# Side-chain swaps in a minibinder against L-fuculose phosphate aldolase

The target is L-fuculose phosphate aldolase from Methanothermobacter.

Target sequence: MNPIREVVDVSLHIYRTGLVSGIGGNVSARMGDRVFITPTMVPLGEVSLRNVVVVDLNGRVIRGGRPSSELGLHLEVYRARPDVGGIVHTHSPHARAFSIAGVQIEKMEGFMGLGRGYIPMVPYHPPGSRELAAECGRVMVDEDAAILENHGVVCAGEGLRDALLLAEFIEESARTQFIAETLKSMKK

Starting binder: SSLSSEEQFERQSEYLEQQIRNLRAQIAEQKAILNQGQRDRVAAGRGHGKENMSKEERQHLAVYRSLRLQLPDYLQRLIDLEAAQ

In silico complex, binder last:
Amino acid sequence: MNPIREVVDVSLHIYRTGLVSGIGGNVSARMGDRVFITPTMVPLGEVSLRNVVVVDLNGRVIRGGRPSSELGLHLEVYRARPDVGGIVHTHSPHARAFSIAGVQIEKMEGFMGLGRGYIPMVPYHPPGSRELAAECGRVMVDEDAAILENHGVVCAGEGLRDALLLAEFIEESARTQFIAETLKSMKK
Amino acid sequence: SSLSSEEQFERQSEYLEQQIRNLRAQIAEQKAILNQGQRDRVAAGRGHGKENMSKEERQHLAVYRSLRLQLPDYLQRLIDLEAAQ
Repeated sequence: MNPIREVVDVSLHIYRTGLVSGIGGNVSARMGDRVFITPTMVPLGEVSLRNVVVVDLNGRVIRGGRPSSELGLHLEVYRARPDVGGIVHTHSPHARAFSIAGVQIEKMEGFMGLGRGYIPMVPYHPPGSRELAAECGRVMVDEDAAILENHGVVCAGEGLRDALLLAEFIEESARTQFIAETLKSMKK
Repeated sequence: SSLSSEEQFERQSEYLEQQIRNLRAQIAEQKAILNQGQRDRVAAGRGHGKENMSKEERQHLAVYRSLRLQLPDYLQRLIDLEAAQ
């Protein structure tokens, strides 16, 4: 599998399906000691074979321009999870709404994560900060996803496709939970 | 008779790929067992978290973590083999 093409394909899919908008979100794949990540300030719908950035595990740029401002977050998760080959960070609407409201997203049937019965929430830290990256690494040791307070969602998988599927599942779960809870509140 | 260098590469490459597939299958199996254990705990009213795991579940968690640690070596060996080609 070509990791650069995989990053491009997943980035375009995330953009087309509405899991991000504007210049939000970022995607990376790992192959050995190399990380292939989306560039900063580029909409995921405009990611291409020519603008994917290659970095080493210390964040040194090997090829390309400036990587995503969330590179540190991706690297901390890869460091905590030697089995992870792909990471997706989204701003999907329903999951993001839960992150703003401070309401937990419950793990629905079919969710493959371990630990708590809901997707863990990382307390707010400025986007791109070392603190956010470090906290994500700690939280995701045995979790494949985390909700970032007032921000979005981070998903990790064996491959980038697995991370994408988890991000889609979490957005669907958040939407379903909101609708179900709203319906329940209407019953008397 | 001896194998050509291309034949040796193909055999070693296939071996590593098979080991990676086997290891990933074992990781997936342990993860499925742990997910089922979580659902069973919730159904029994014992709570979701790792602190509520049975002894058997903790053993599966240890195996799952161990398998995850083995994967990078095989992946790196395959990368190194392909780079030498």

Everything said here about structure and binding comes from computational prediction rather than measurement.

## Step 1: lysine 31 to methionine, arginine 68 to lysine

In simulations of the complex, this variant is predicted to bind less favorably than the starting binder, which remains the template, the design on which swaps are made. The binder's Lys31 forms a salt bridge with target Asp144. Its Arg68 bridges to target Asp142, lies against Asp83 and hydrogen-bonds to the Val141 backbone. The variant cannot be placed reliably, so its contacts are unknown. Methionine removes a charge and lysine offers fewer hydrogen bonds than arginine; either could be responsible.

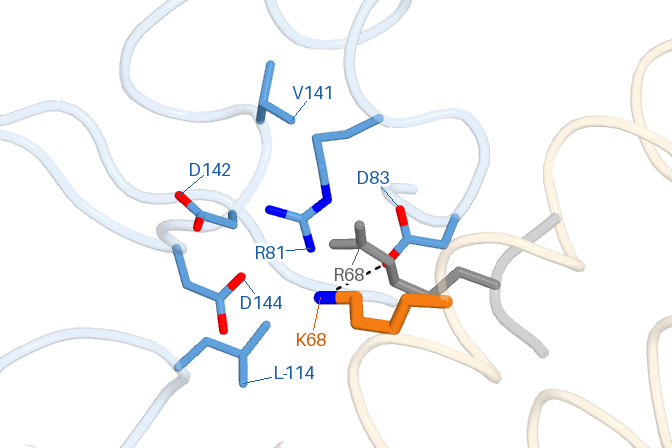
Arginine 68 to lysine near target Asp83, Val141 and Asp142, with the old side chain gray, the new one orange and target residues blue. In every panel, a dashed line is a polar contact in that particular model; the description keeps to bonds found in a majority of the models.

## Step 2: arginine 24 to leucine

This variant is expected to bind more weakly than the template. Arg24, on the binder's first helix, rests against target Glu158 and pairs with its charge. With leucine there is no trustworthy binding mode, suggesting that hydrophobic bulk cannot replace the salt bridge.

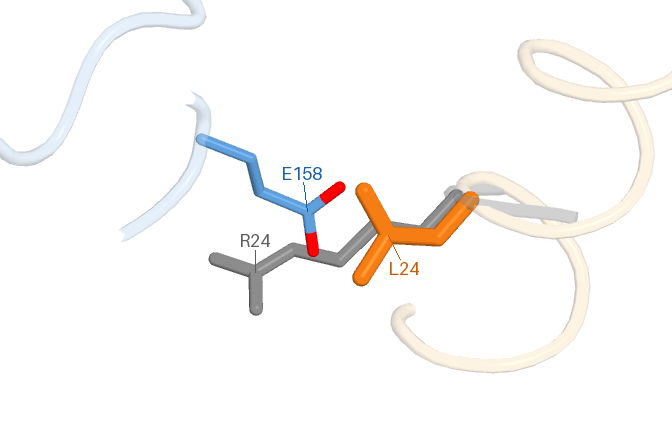
Arginine 24 to leucine, overlaid on the template's pose beside target Glu158.

## Step 3: arginine 68 to lysine, leucine 69 to phenylalanine, glutamine 76 to methionine

The predicted effect of these second-helix swaps is weaker binding. In the template, Leu69 only grazes target Pro82, and Gln76 skims target Gly32 and Asp33. The variant's placement is uncertain. I suspect the loss of the much better connected Arg68, though no swap is isolated here.

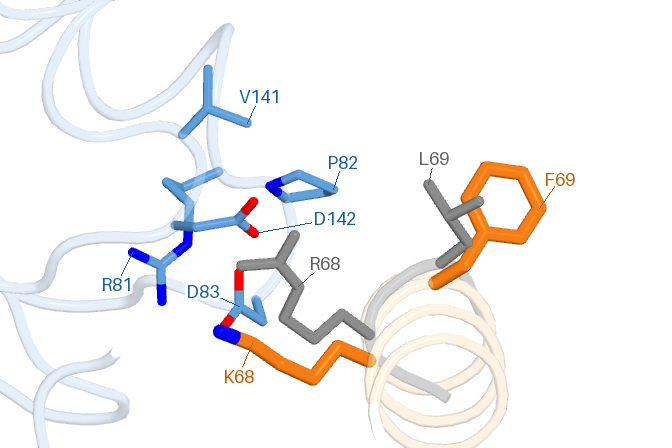
Arginine 68 to lysine and leucine 69 to phenylalanine, overlaid on the template's pose near target Pro82, Asp83 and Asp142.

## Step 4: glutamine 38 to alanine, histidine 48 to arginine, arginine 68 to lysine

This variant is predicted to be a weaker binder than the template. Alanine cannot make the hydrogen bond from binder Gln38 to the target's Gly115 backbone, and the binder's loop residue His48 had been lying against target Arg116 and Gly117. No dependable complex emerges. Lys68 again accompanies a loss, but again in company.

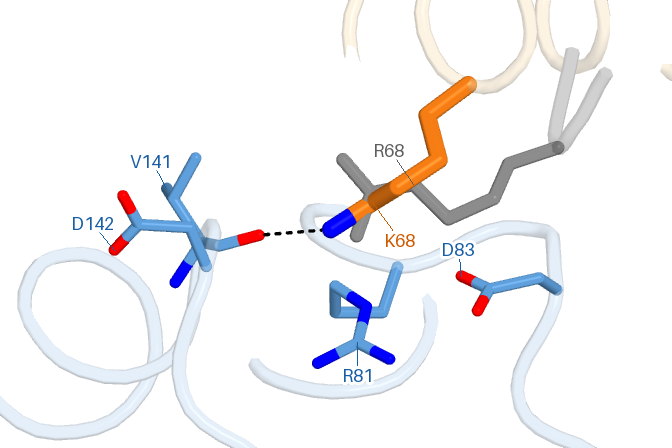
Arginine 68 to lysine among target Arg81, Asp83, Val141 and Asp142.

## Step 5: arginine 24 to aspartate, leucine 71 to asparagine, isoleucine 79 to leucine

In silico, these swaps are expected to lower affinity, so the template stays. The binder's Arg24, Leu71 and Ile79 meet target Glu158, Asp83 and Met31, respectively. The new contacts are unresolved, but aspartate would plausibly repel Glu158, and the other swaps may disturb packing.

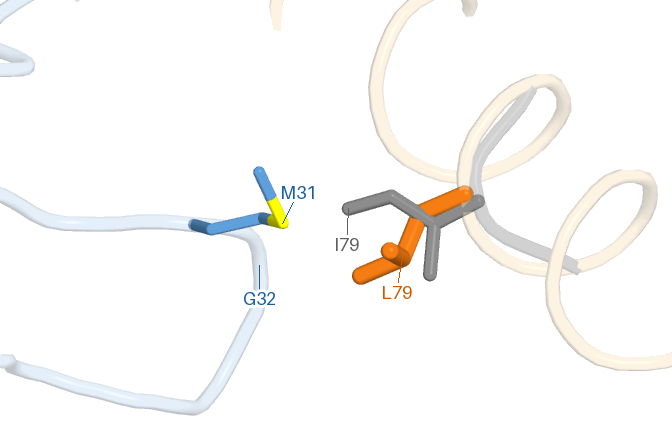
Isoleucine 79 to leucine, overlaid on the template's pose near target Met31 and Gly32.

## Step 6: tyrosine 64 to leucine, proline 72 to glycine

In this binder, the pair is predicted to boost binding greatly, and the variant becomes the template. Curiously, both second-helix positions lose contact. Tyr64 leaned on target Leu114, whereas Leu64 has no lasting partner. Pro72 sat against target Pro82, whereas Gly72 only brushes Pro82 and Asp83.

Elsewhere, binder Arg39, Leu61 and Arg68 gain packing against target Arg116, Asp142 and Arg81, respectively, and binder His48 leaves target Gly117. Arg68 gives up its bonds to target Val141 and Asp142 and now bridges to Asp83 and Asp144. Removing a proline from a helix, or trimming a bulky ring, may let the binder settle differently, but the credit belongs to the pair.

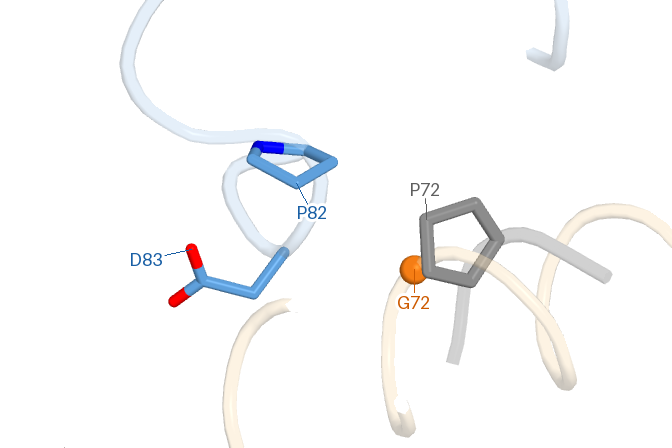
Proline 72 to glycine beside target Pro82 and Asp83.

## Step 7: arginine 39 to alanine

In the modelled complex, this variant binds about as favorably as the template, which is kept. Arg39, on the first helix, lies against target Gly115 and Arg116, while alanine holds no contact. Binder Gln38 and Val42 pick up target Tyr118, and binder Ile79 loses target Met31, so gains and losses may cancel.

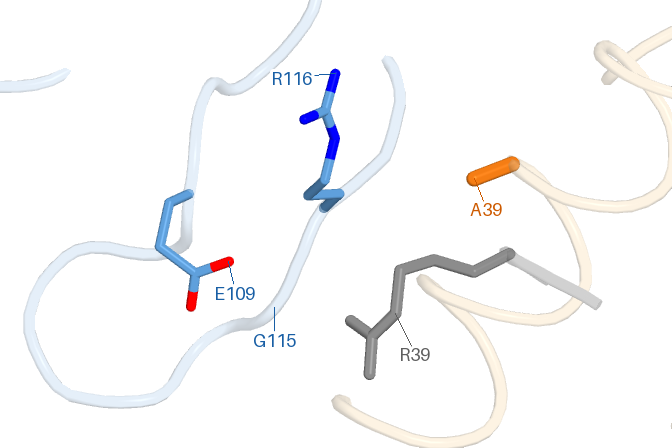
Arginine 39 to alanine near target Glu109, Gly115 and Arg116.

## Step 8: arginine 65 to phenylalanine

This variant is expected to show far weaker binding than the template. Arg65, on the second helix, forms a salt bridge with target Asp142, and with phenylalanine the binder finds no convincing seat. Because the swap is made alone, it argues strongly that this charge pair matters, although the ring may also fit poorly.

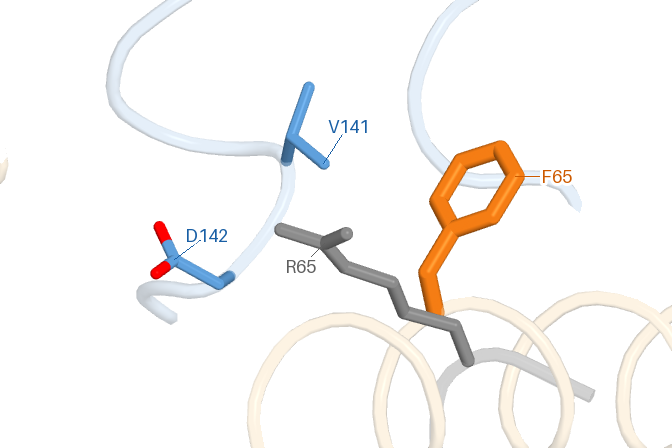
Arginine 65 to phenylalanine beside target Val141 and Asp142.

## Step 9: arginine 39 to phenylalanine, arginine 68 to leucine

The predicted effect is that binding gets much weaker. The variant's geometry is uncertain, but leucine cannot reproduce the salt bridges from binder Arg68 to target Asp83 and Asp144. Since position 39 tolerates alanine, I lean toward position 68 as the cause, without excluding trouble from a ring near target Arg116.

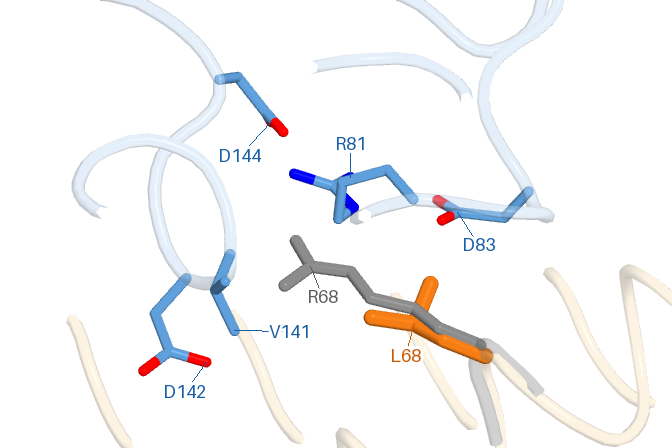
Arginine 68 to leucine, overlaid on the template's pose near target Arg81, Asp83 and Asp144.

## Step 10: arginine 39 to tyrosine, lysine 50 to tyrosine, arginine 68 to methionine

This variant is computed to be a far weaker binder than the template. Lys50 reaches from the binder's loop to target Asp142, so replacing it along with Arg68 removes charge partners for target Asp83, Asp142 and Asp144. The complex cannot be modelled with confidence. Neutral side chains probably suit this acidic patch poorly, and the part played by binder Tyr39 is unknown.

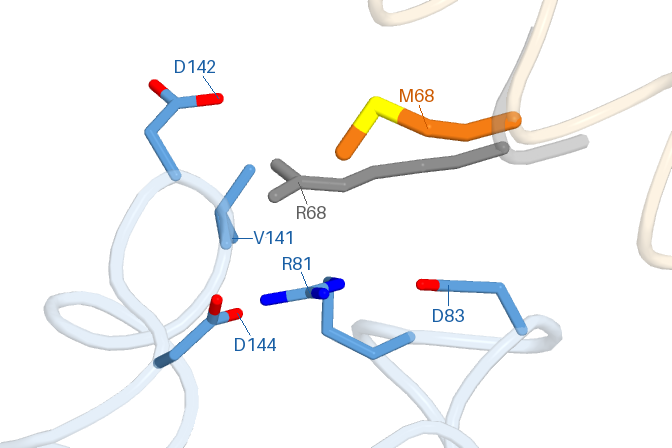
Arginine 68 to methionine, overlaid on the template's pose near target Asp83, Asp142 and Asp144.

## Step 11: lysine 31 to glutamate, asparagine 35 to aspartate, histidine 48 to proline

In silico, these swaps are expected to lower affinity sharply. In the template, Lys31 pairs with target Asp144, Asn35 hydrogen-bonds to the target's Leu114 backbone, and His48 rests on target Tyr118. With no reliable model of the variant, each is a suspect: glutamate could repel Asp144, aspartate lacks asparagine's hydrogen-bond donor, and proline constrains the loop.

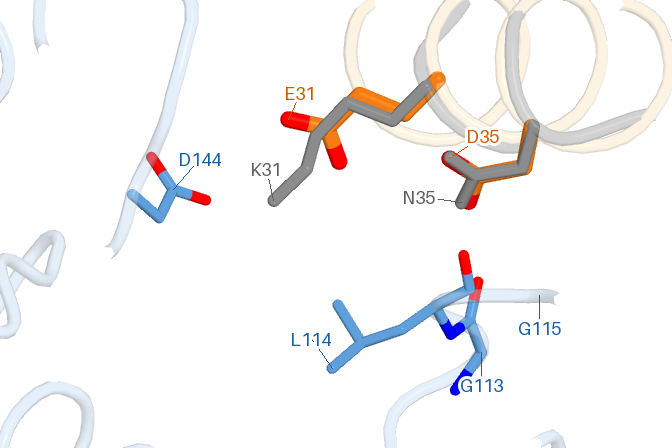
Asparagine 35 to aspartate and lysine 31 to glutamate, overlaid on the template's pose near target Leu114 and Asp144.

## Step 12: aspartate 40 to glutamate

In this binder, the swap is expected to leave binding about the same, and it is not carried forward. Neither side chain at this first-helix position engages the target consistently, and the charge is conserved.

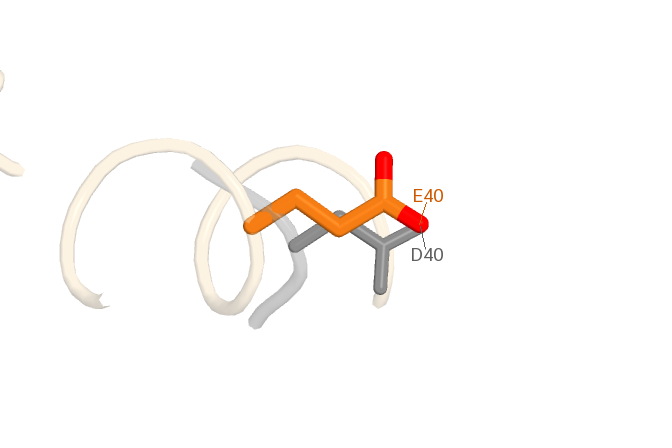
Aspartate 40 to glutamate, with no target residue close enough to draw.

## Step 13: leucine 75 to arginine

In simulations, this variant is predicted to bind more favorably than the template, and it takes over that role. Leu75, on the second helix, merely skirts target Pro82 and Asp83. Arginine reaches target Glu158, lying along it, forming a salt bridge and hydrogen-bonding to its backbone. Length and positive charge appear to put an underused position to work. Binder Gln38 also gains packing and a backbone hydrogen bond with target Tyr118.

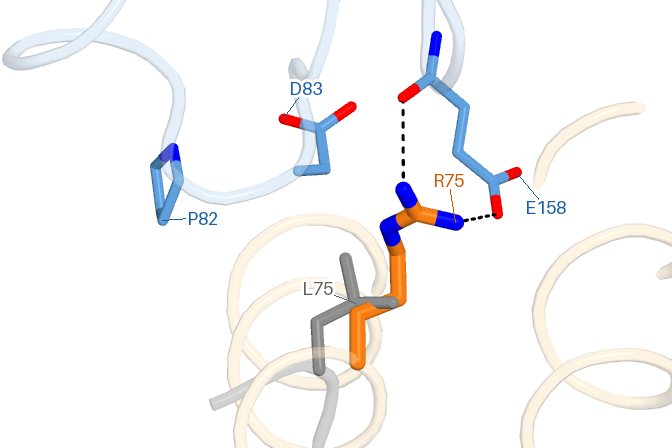
Leucine 75 to arginine with target Pro82, Asp83 and Glu158.

## Step 14: arginine 68 to glutamate

This variant is expected to bind far more weakly than the template. Binder Arg68 sits close to the like charge of target Arg81, so an acid might seem attractive, yet no credible complex results. The salt bridges to target Asp83 and Asp144 probably outweigh that repulsion, and glutamate would face both carboxylates.

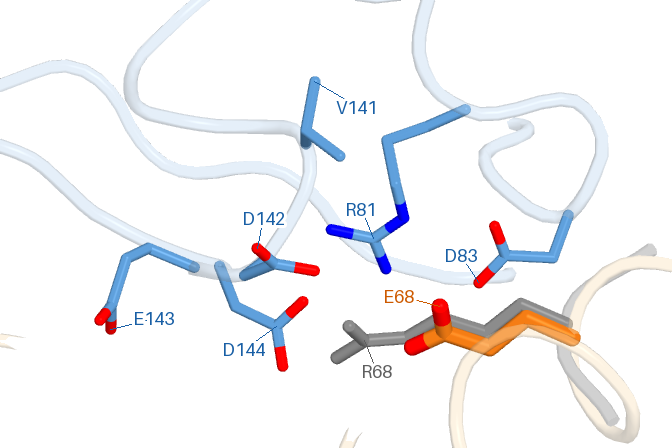
Arginine 68 to glutamate, overlaid on the template's pose among target Arg81, Asp83, Asp142 and Asp144.

## Step 15: isoleucine 20 to methionine, histidine 48 to leucine, leucine 69 to valine

The predicted effect is stronger binding, and all three swaps enter the template. Locally, little changes. Binder Met20 grazes target Glu158 as isoleucine did, Leu48 takes over histidine's place against target Tyr118, and Val69 touches target Pro82 more lightly than leucine did. Binder Asn35 and Lys50 gain packing against target Gly117 and Asp142, respectively. That may reflect a subtle resettling, but the contacts do not show which swap helps.

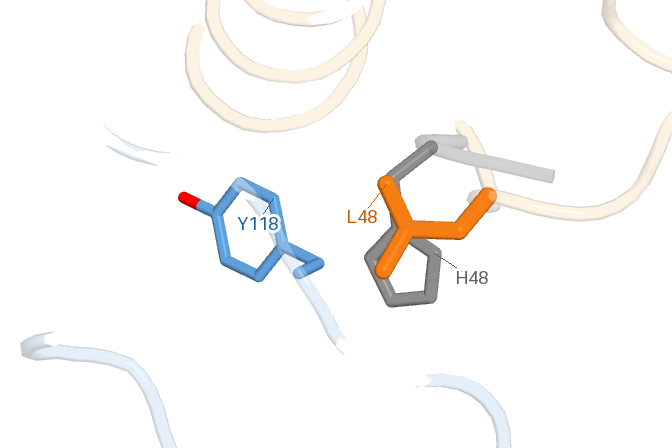
Histidine 48 to leucine beside target Tyr118.

## The design with the retained swaps

The best design overall combines tyrosine 64 to leucine, proline 72 to glycine, leucine 75 to arginine, isoleucine 20 to methionine, histidine 48 to leucine and leucine 69 to valine. It is predicted to bind far better than the start, with a confidently modelled interface.

Final binder: SSLSSEEQFERQSEYLEQQMRNLRAQIAEQKAILNQGQRDRVAAGRGLGKENMSKEERQHLAVLRSLRVQLGDYRQRLIDLEAAQ

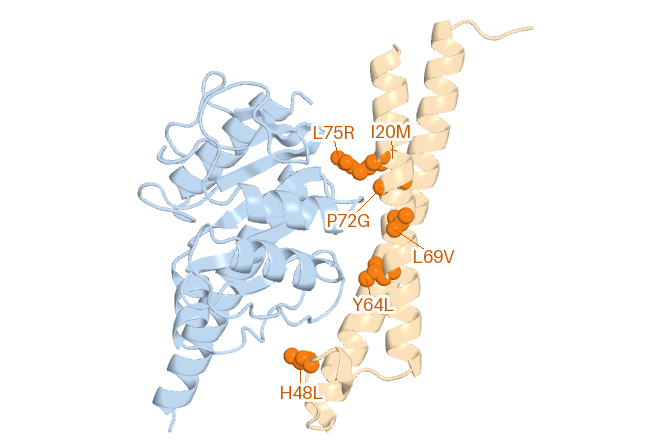
The whole final complex, with the target pale blue, the binder pale orange and side chains that differ from the start as orange spheres.

## What this target wants from a binder

The predictions favor long, positively charged side chains facing the target's acidic loops: binder Lys50 and Arg65 at target Asp142, Arg68 at Asp83 and Asp144, Lys31 at Asp144, and Arg24 and Arg75 at Glu158. Single swaps support the arginines at 24, 65, 68 and 75, while the lysines are changed only in combinations. In the final model, Arg75 lies near target Arg30 and holds Glu158 through packing and a backbone hydrogen bond, without the salt bridge.

Along the target's loop from Leu114 to Tyr118, the favored design uses the amides of Asn35 and Gln38 for backbone hydrogen bonds, and hydrophobic Val42 and Leu48 to cover the tyrosine. Binder Leu61, Leu71 and Ile79 add packing elsewhere, and Leu64 with Gly72 is preferred as a pair over tyrosine with proline. Binder position 39 tolerates alanine, and position 40 glutamate. Above all, the predictions argue against putting acidic or hydrophobic residues in place of the basic ones that meet the target's carboxylates, and even lysine at 68 appears only in variants predicted to bind less well.